Target, an SH3 domain-containing protein from unclassified Acinetobacter (possibly one domain of it): MKNLIGGLFAVLCLSALTAHANAQSCPALNAQASQRSAVYQPRLSFQVAGQKGFRTYFYTAPSEQCRQKNLFLIPKDSVTAYEEISIGNQAWISVMYVQNSGSTVEGWMKKKDFKQTGKAGF
Starting binder, a 118-residue nanobody: QVQLVESGGGLVQPGGSLRLSCVASGFTSTDYRNNWFRQAPGKEREFVAGVDSRTGTTYYADSVKGRFTVSRDDAKNTVYLQMNSLKPEDTGVYYCKRLIRELLLLLWGQGTQVTVSS

Here is the predicted structure of the unmutated complex.
């Protein structure tokens, strides 16, 4: 019978519904960030700061849950940044990294891990 | 100089339809991402719909799914937003935002007004 499960069910259902209601997909988080971001004019050049061994990761949206496993840059790697957003106390930049092959990797990265090196123009 | 220009806005009654265009000039791109946003008076700008030409993938806000369709004509450097079954809450200025990957360039258009009212 569901009556005992109904009592625990109400508590569990509220907890489960709250947990499910908090999950946003990374594509949705990226869209929200894109609507509120500031576009650089002109776009900027940044370089990964820090000492040998440091890694900074790509994110599919400016949220910790959207970090891409094993996709990172290291000190002296350069990126082109075309927009930024601040969420809480964390600033994020949307960047493009061009590999030696000519292929590109794009995503959000934490601005604090970079130093600005100039303007990137064509 | 590359520019985005939206057009196709206007006044329409609830239940009506409009087709917006976002035309890029100055460069013909086949590798881009184009998103549509809208902003009603006194409200924050919100995402509406988008397309990524690299994958062909389209995206829609929940509030417009099934009513709005994004399409594109790369030969005309144009992305369209077909808006059907319009509601008063769809009123606002509609903007396109395009990342042109060949140029590493991110642009906003100037916006086009859509008004849905009796």
């Amino acid at each position: 019978m569901k009556n005992l499960i109904g009592g625990l069910f109400a508590v569990l259902c509220l907890s489960a519904l709250t947990a499910h209601a908090n999950a946003q997909s990374c594509p949705a988080l990226n869209a929200q960030a894109s609507q509120r971001s500031a576009v650089y004019q002109p776009r900027l050049s940044f370089q990964v700061a820090g000492q040998k061994g440091f890694r900074t990761y790509f994110y599919t949206a400016p949220s910790e849950q959207c970090r891409q496993k094993n996709l990172f840059l290291i000190p002296k790697d350069s990126v082109t940044a075309y927009e930024e957003i601040s969420i809480g106390n964390q600033a994020w930049i949307s960047v493009m990294y061009v590999q030696n092959s000519g292929s590109t990797v794009e995503g959000w990265m934490k601005k604090k891990d970079f130093k600005q090196t100039g303007k990137a123009g064509f | 100089q590359v520019q985005l220009v939206e057009s196709g806005g206007g006044l329409v009654q609830p239940g009506g339809s409009l087709r917006l265009s976002c035309v890029a000039s100055g460069f013909t791109s086949t590798d881009y991402r184009n998103n549509w946003f809208r902003q009603a008076p006194g409200k924050e700008r919100e995402f509406v719909a988008g397309v990524d030409s690299r994958t062909g993938t389209t995206y829609y806000a929940d509030s417009v799914k099934g009513r709005f369709t994004v399409s594109r004509d790369d030969a005309k450097n144009t992305v369209y937003l077909q808006m059907n079954s319009l509601k008063p809450e769809d009123t606002g200025v509609y903007y396109c935002k395009r990342l042109i990957r060949e140029l590493l360039l991110l642009l906003w258009g100037q916006g086009t007004q859509v008004t849905v009212s009796s």

Everything below, poses and outcomes alike, is a structure prediction model's reading of the interface; nothing here is measured at the bench.

The modelled site on the target combines a helical face (P27, A28, A31, S34, Q35, R36), strand residues (T80, Y82, E83, M96, V98, T104, E106) and loop residues S37, V39 and R43. It offers greasy and aromatic surface, with acids at E83 and E106 and a base at R43.

The binder meets it mostly through CDR3. Its K97 pairs with target E83 and hydrogen-bonds around S34 and S37. Its L99 lies against Y82, L104 against M96, and L106 against V39, Y82 and E83. Binder R33 and R101 form salt bridges with target E106, while D52 sits uncomfortably close to that same acid. Framework residues F37, R45 and F47 cover the helical side. This design is the first incumbent.

## Candidate 1: L104K + L106V

Against the target, the L104K, L106V form is predicted to perform far worse than the incumbent, which stays. Both swaps are in CDR3. Before them, L104 packs against M96 and its backbone hydrogen-bonds to R43, while L106 covers V39, Y82 and E83. Afterwards the model cannot place the binder reliably. A likely factor is the lysine, which brings positive charge close to the target's R43; the pair does not separate its effect from that of the smaller valine.

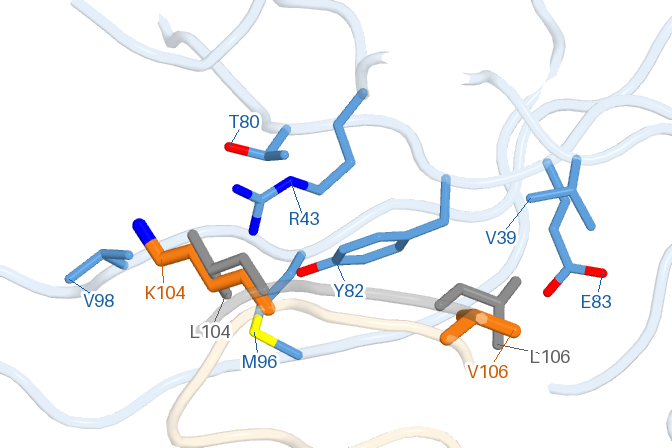
L104K and L106V near target residues V39, R43, Y82, E83 and M96, with the old side chains gray, the new ones orange and the target blue. The close-ups each come from a single predicted structure, whose polar contacts are dashed; the description keeps to bonds found in a majority of the models.

## Candidate 2: R54L + L106Q

Curator note: with R54L and L106Q in place, the binder plausibly binds the target much worse, by the model's estimate. The incumbent stays. In CDR2, R54 makes only marginal contact with T104; in CDR3, L106 has the larger role, against V39, Y82 and E83. No dependable pose survives. Glutamine may suit that partly greasy patch poorly, though the two swaps are not tested apart.

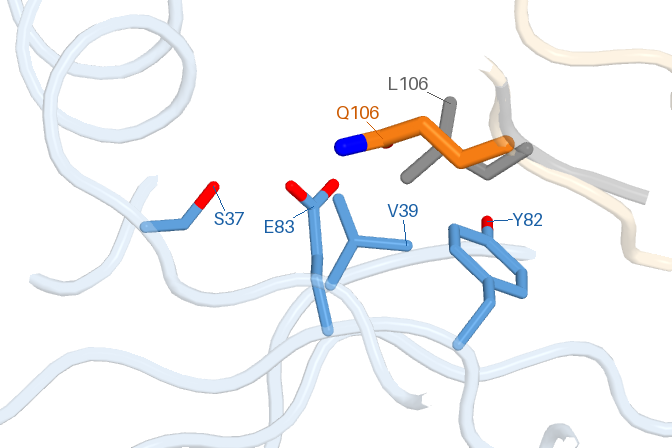
L106Q laid onto the earlier design's pose, near target residues S37, V39, Y82 and E83.

## Candidate 3: R54T + L103D

In the R54T, L103D variant, the predicted bond with the target is far weaker than in the incumbent, which is kept. R54 again starts with little contact at T104. L103, in CDR3, contributes a backbone hydrogen bond to R43, and the model finds no trustworthy arrangement once aspartate replaces it. A backbone bond does not depend directly on the side chain, so the listed contacts do not explain the collapse.

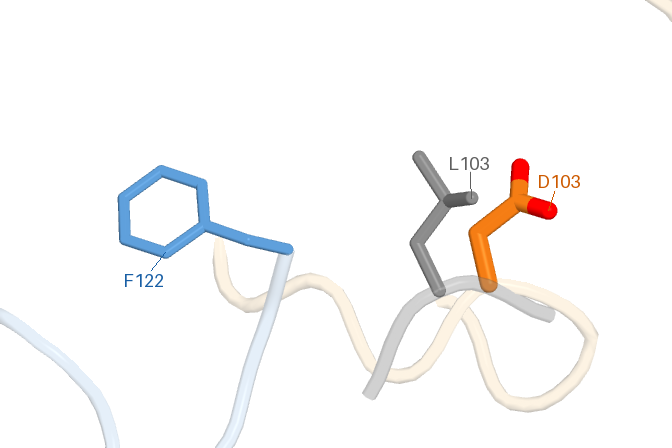
L103D, shown with target residue F122.

## Candidate 4: E102A + L104K

One would expect the E102A, L104K variant, compared with the incumbent, to bind the target more weakly; the incumbent remains. E102 has no steady target contact before or after its swap. This time K104 does have a readable pose: its backbone still bonds to R43, but its side chain leaves M96 for Y82. Elsewhere, K97 loses its hydrogen bond to S37. As before, lysine's charge near R43 is a plausible cost.

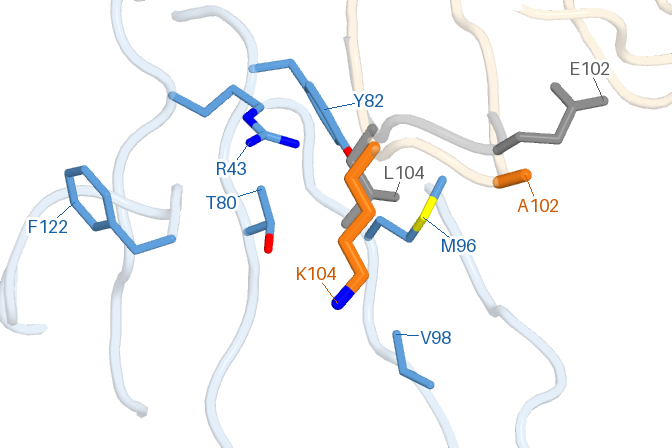
L104K and E102A near target residues R43, T80, Y82, M96 and V98.

## Candidate 5: L104Q

Relative to the incumbent, L104Q probably binds better, according to the prediction, and it becomes the new incumbent. Q104 keeps the packing on M96 and the backbone bond to R43, and adds a backbone bond to Y82. R54 now hydrogen-bonds to the backbone of T104, and L99 reaches E106. There are costs: K97 loses its bonds to the S34 backbone and to S37, and L106 leaves V39. Glutamine is polar but uncharged, so it may sit beside R43 more easily than lysine.

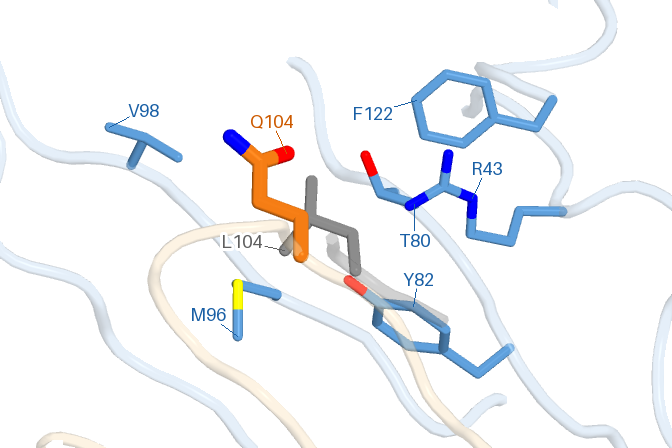
L104Q near target residues R43, T80, Y82, M96 and V98.

## Candidate 6: Y59R + R101K

In the model, variant Y59R, R101K behaves as a severely compromised binder, and the L104Q incumbent stands. Y59, in CDR2, had packed on P27; R101, in CDR3, had packed on M96 and formed a salt bridge with E106. Neither replacement has a reliable pose. Lysine keeps the positive charge, so loss of charge cannot be the reason, and the contacts do not show which swap does the harm.

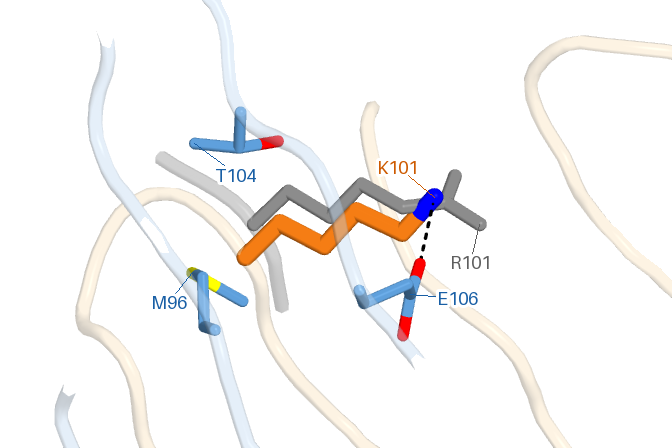
R101K near target residues M96, T104 and E106.

## Candidate 7: Y59F + L106I

Against the target, the Y59F, L106I form is predicted to perform far worse than the incumbent, which is retained. Both swaps look mild on paper. Phenylalanine keeps the ring that lay on P27, and isoleucine is as greasy as the leucine that touched Y82 and E83. Even so, the model loses its confidence in the placement, and the earlier contacts offer no clear reason.

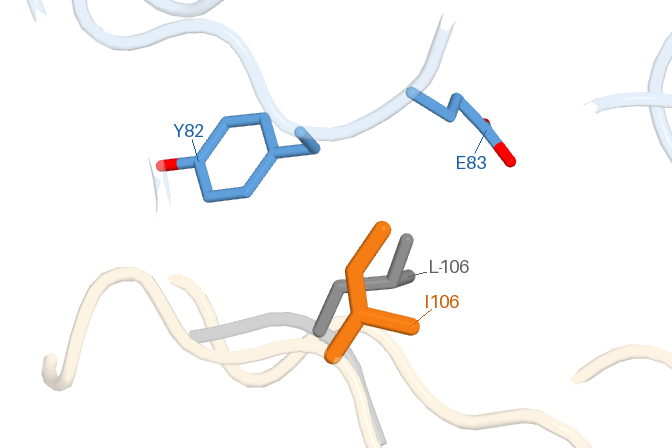
L106I near target residues Y82 and E83.

## Candidate 8: L99F + R101I

Curator note: with L99F and R101I in place, the binder plausibly binds the target much worse, as computed. The incumbent holds. L99 had packed on Y82, M96 and E106, next to R101 with its salt bridge to E106. Isoleucine carries no charge and cannot form that bridge, which probably contributes to the missing pose. What phenylalanine does at 99 remains unresolved.

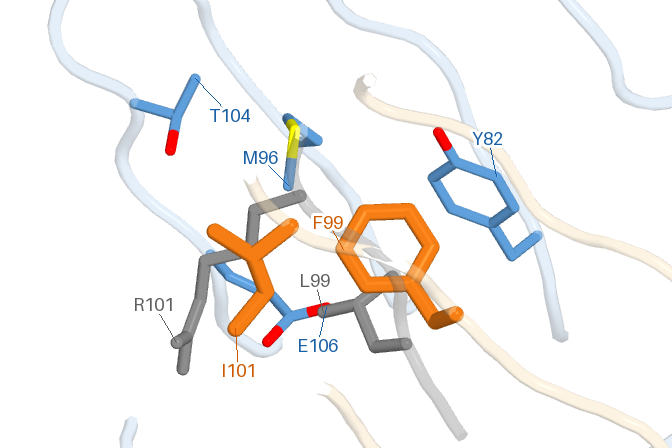
L99F and R101I near target residues Y82, M96, T104 and E106.

## Candidate 9: L99R

In the L99R variant, the modelled bond with the target is far weaker than in the incumbent, which carries on. Here position 99 is tested alone. The leucine's contacts with Y82, M96 and E106 give way to an arginine the model cannot settle. Although E106 is an acid, a charged side chain probably fits poorly where leucine met Y82 and M96.

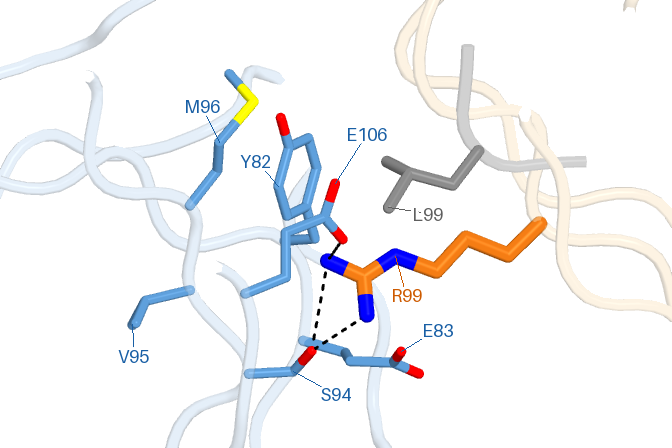
L99R near target residues Y82, E83, M96 and E106.

## Candidate 10: L99D + L106E

One would expect the L99D, L106E variant, compared with the incumbent, to bind the target far more weakly, so the incumbent stays. The swaps put two acids where leucines had packed, the first on Y82, M96 and target E106, the second on Y82 and E83. No convincing pose results. Repulsion from the target's own acids is the likely problem, shared between the two swaps in unknown proportion.

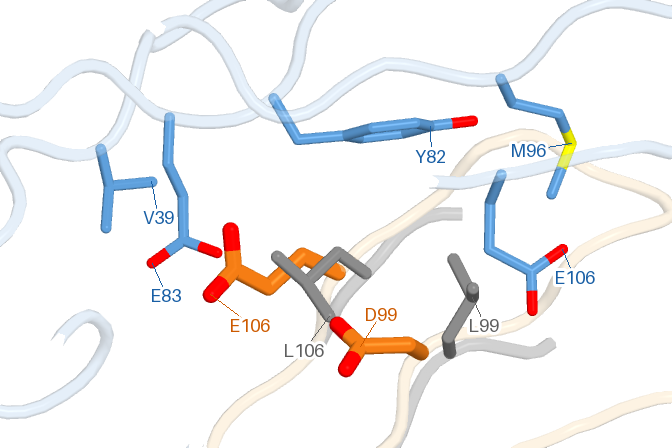
L99D and L106E laid onto the earlier design's pose, near target residues V39, Y82, E83, M96 and E106.

## Candidate 11: R54I + L105F

Relative to the incumbent, R54I with L105F probably binds much worse, the model suggests, and is set aside. In the incumbent, R54 hydrogen-bonds to T104, including its backbone, while L105 only grazes R43 and Y82. Both placements become unreliable. Isoleucine's side chain cannot make hydrogen bonds, which may matter here, but L105F could also be responsible.

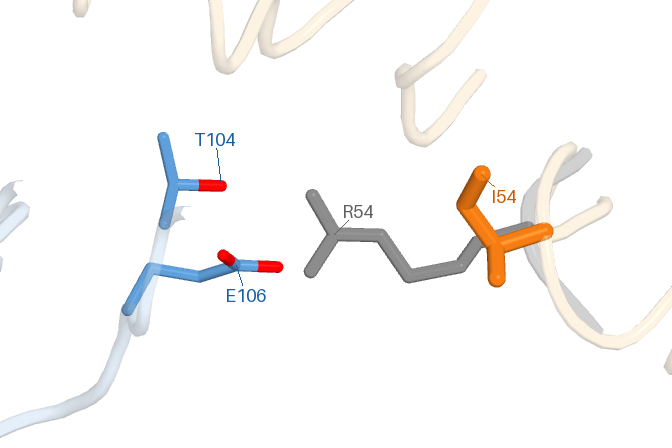
R54I laid onto the earlier design's pose, near target residues T104 and E106.

## Candidate 12: L106F

Variant L106F behaves, by prediction, as a compromised binder, though its pose remains readable; the incumbent is unchanged. Tested alone, F106 still packs on Y82 but gives up E83. Contacts are also lost at a distance: F37 leaves S34, and R101 leaves M96. The larger aromatic ring may crowd this spot and disturb its neighbours.

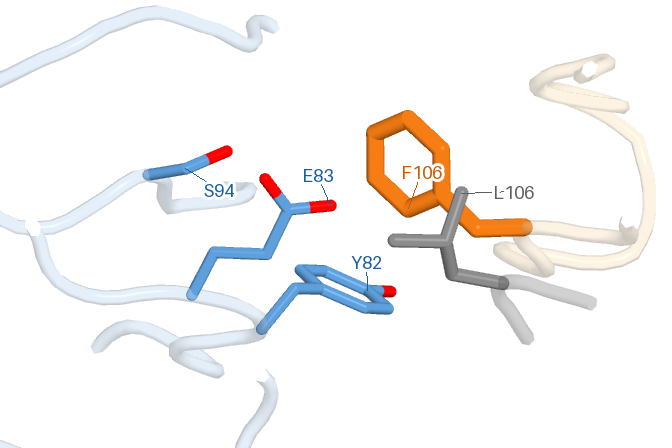
L106F near target residues Y82, E83 and S94.

## Candidate 13: L99P + R101I

Against the target, the L99P, R101I form is predicted to perform far worse than the incumbent, which remains. The starting contacts are those of L99 on Y82, M96 and E106, and R101's packing and salt bridge. None can be read with confidence afterwards. Isoleucine again removes the charge that paired with E106, a probable loss, while proline's share is unknown.

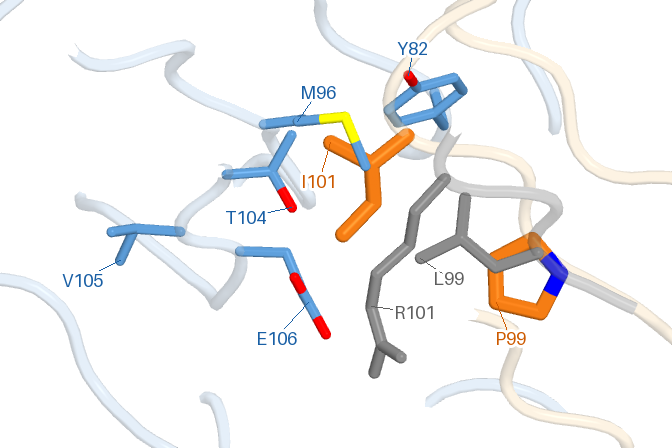
L99P and R101I laid onto the earlier design's pose, near target residues Y82, M96, T104 and E106.

## Candidate 14: L99F + R101G

Curator note: with L99F and R101G in place, the binder plausibly binds the target much worse, in the model's view. The incumbent stays. Glycine has no side chain to pack on M96 or pair with E106, so the missing salt bridge is again a reasonable suspect. Since L99F comes along too, neither swap can be blamed alone.

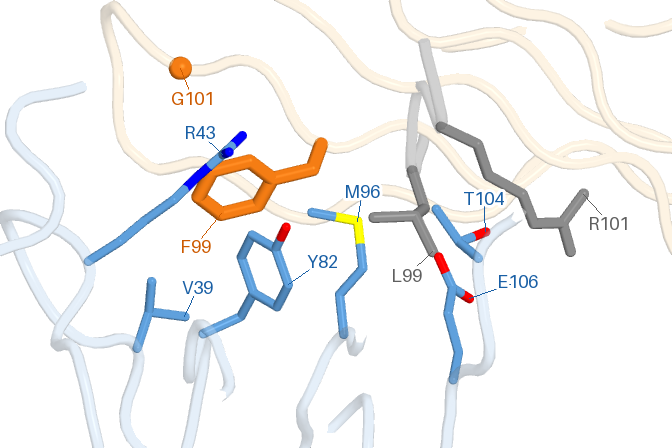
L99F and R101G near target residues R43, Y82, M96, T104 and E106.

## Candidate 15: Y59M + Q104F

In the Y59M, Q104F variant, the predicted bond with the target is stronger than in the incumbent, and this pair is carried forward as the new incumbent. M59 packs on A28 as well as P27. F104 keeps its backbone bond to R43, loses the one to Y82, and spreads over R43, T80, Y82, M96 and V98. K97 regains its bonds to the S34 backbone and S37, and L106 returns to V39; R54 loses its bond to the T104 backbone, and L99 leaves E106. The broad aromatic contact at 104 plausibly helps, but the swaps are not separated.

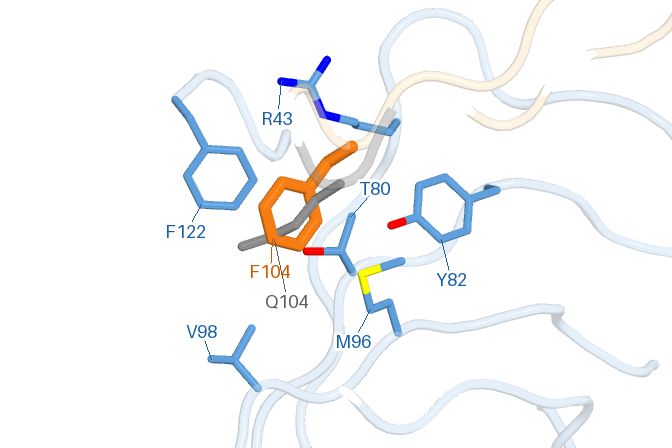
Q104F near target residues R43, T80, Y82, M96 and V98.

## Candidate 16: D52S

One would expect the D52S variant, compared with the incumbent, to bind the target far more weakly, so the incumbent stays. This is a puzzle. D52, in CDR2, lies near target E106, acid beside acid, and an uncharged serine should ease that repulsion. Instead S52 has no steady target contact and the prediction drops sharply. The contacts do not say why.

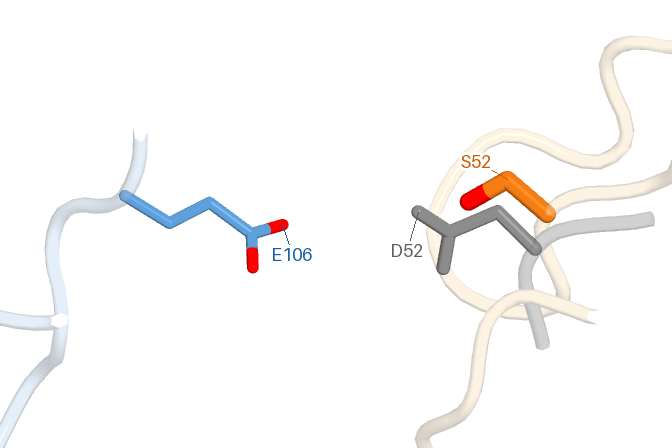
D52S near target residue E106.

## Where the notebook ends

The best design is the one from candidate 15, which differs from the start by Y59M and L104F. It is predicted to bind far better than the start, with moderate confidence in its interface.

Final binder: QVQLVESGGGLVQPGGSLRLSCVASGFTSTDYRNNWFRQAPGKEREFVAGVDSRTGTTMYADSVKGRFTVSRDDAKNTVYLQMNSLKPEDTGVYYCKRLIRELFLLLWGQGTQVTVSS

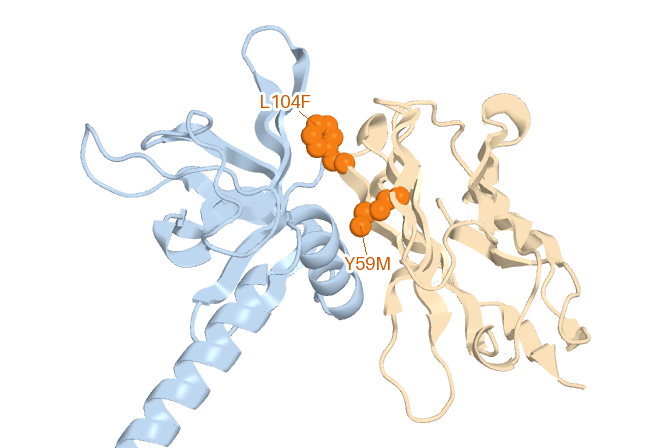
The whole final complex, target pale blue and binder pale orange, with the side chains that differ from the start as orange spheres.

## What this target wants from a binder

The predictions favor a CDR3 that lays greasy side chains over Y82, M96 and V39, with positive charges placed to meet the acids. Position 104 is the most adaptable: glutamine improves on leucine, and phenylalanine does better still alongside Y59M, while lysine fails in both pairs that carry it. Position 106 favors leucine. Phenylalanine alone weakens it, and valine, isoleucine, glutamine and glutamate all sit in failed pairs.

Position 99 also favors leucine; arginine alone fails badly there. At 101, arginine bridges E106, and every pair that replaces it fails, even with lysine. K97 and R33, never varied, supply further charge pairing with E83 and E106. In CDR2, methionine at 59 appears in the best design, R54 is best kept, though its swaps were only tested in pairs, and D52 should stay despite its awkward neighbour.

What to avoid, then, is lysine near R43, acids facing E83 and E106, and the assumption that a conservative swap in CDR3 is a safe one.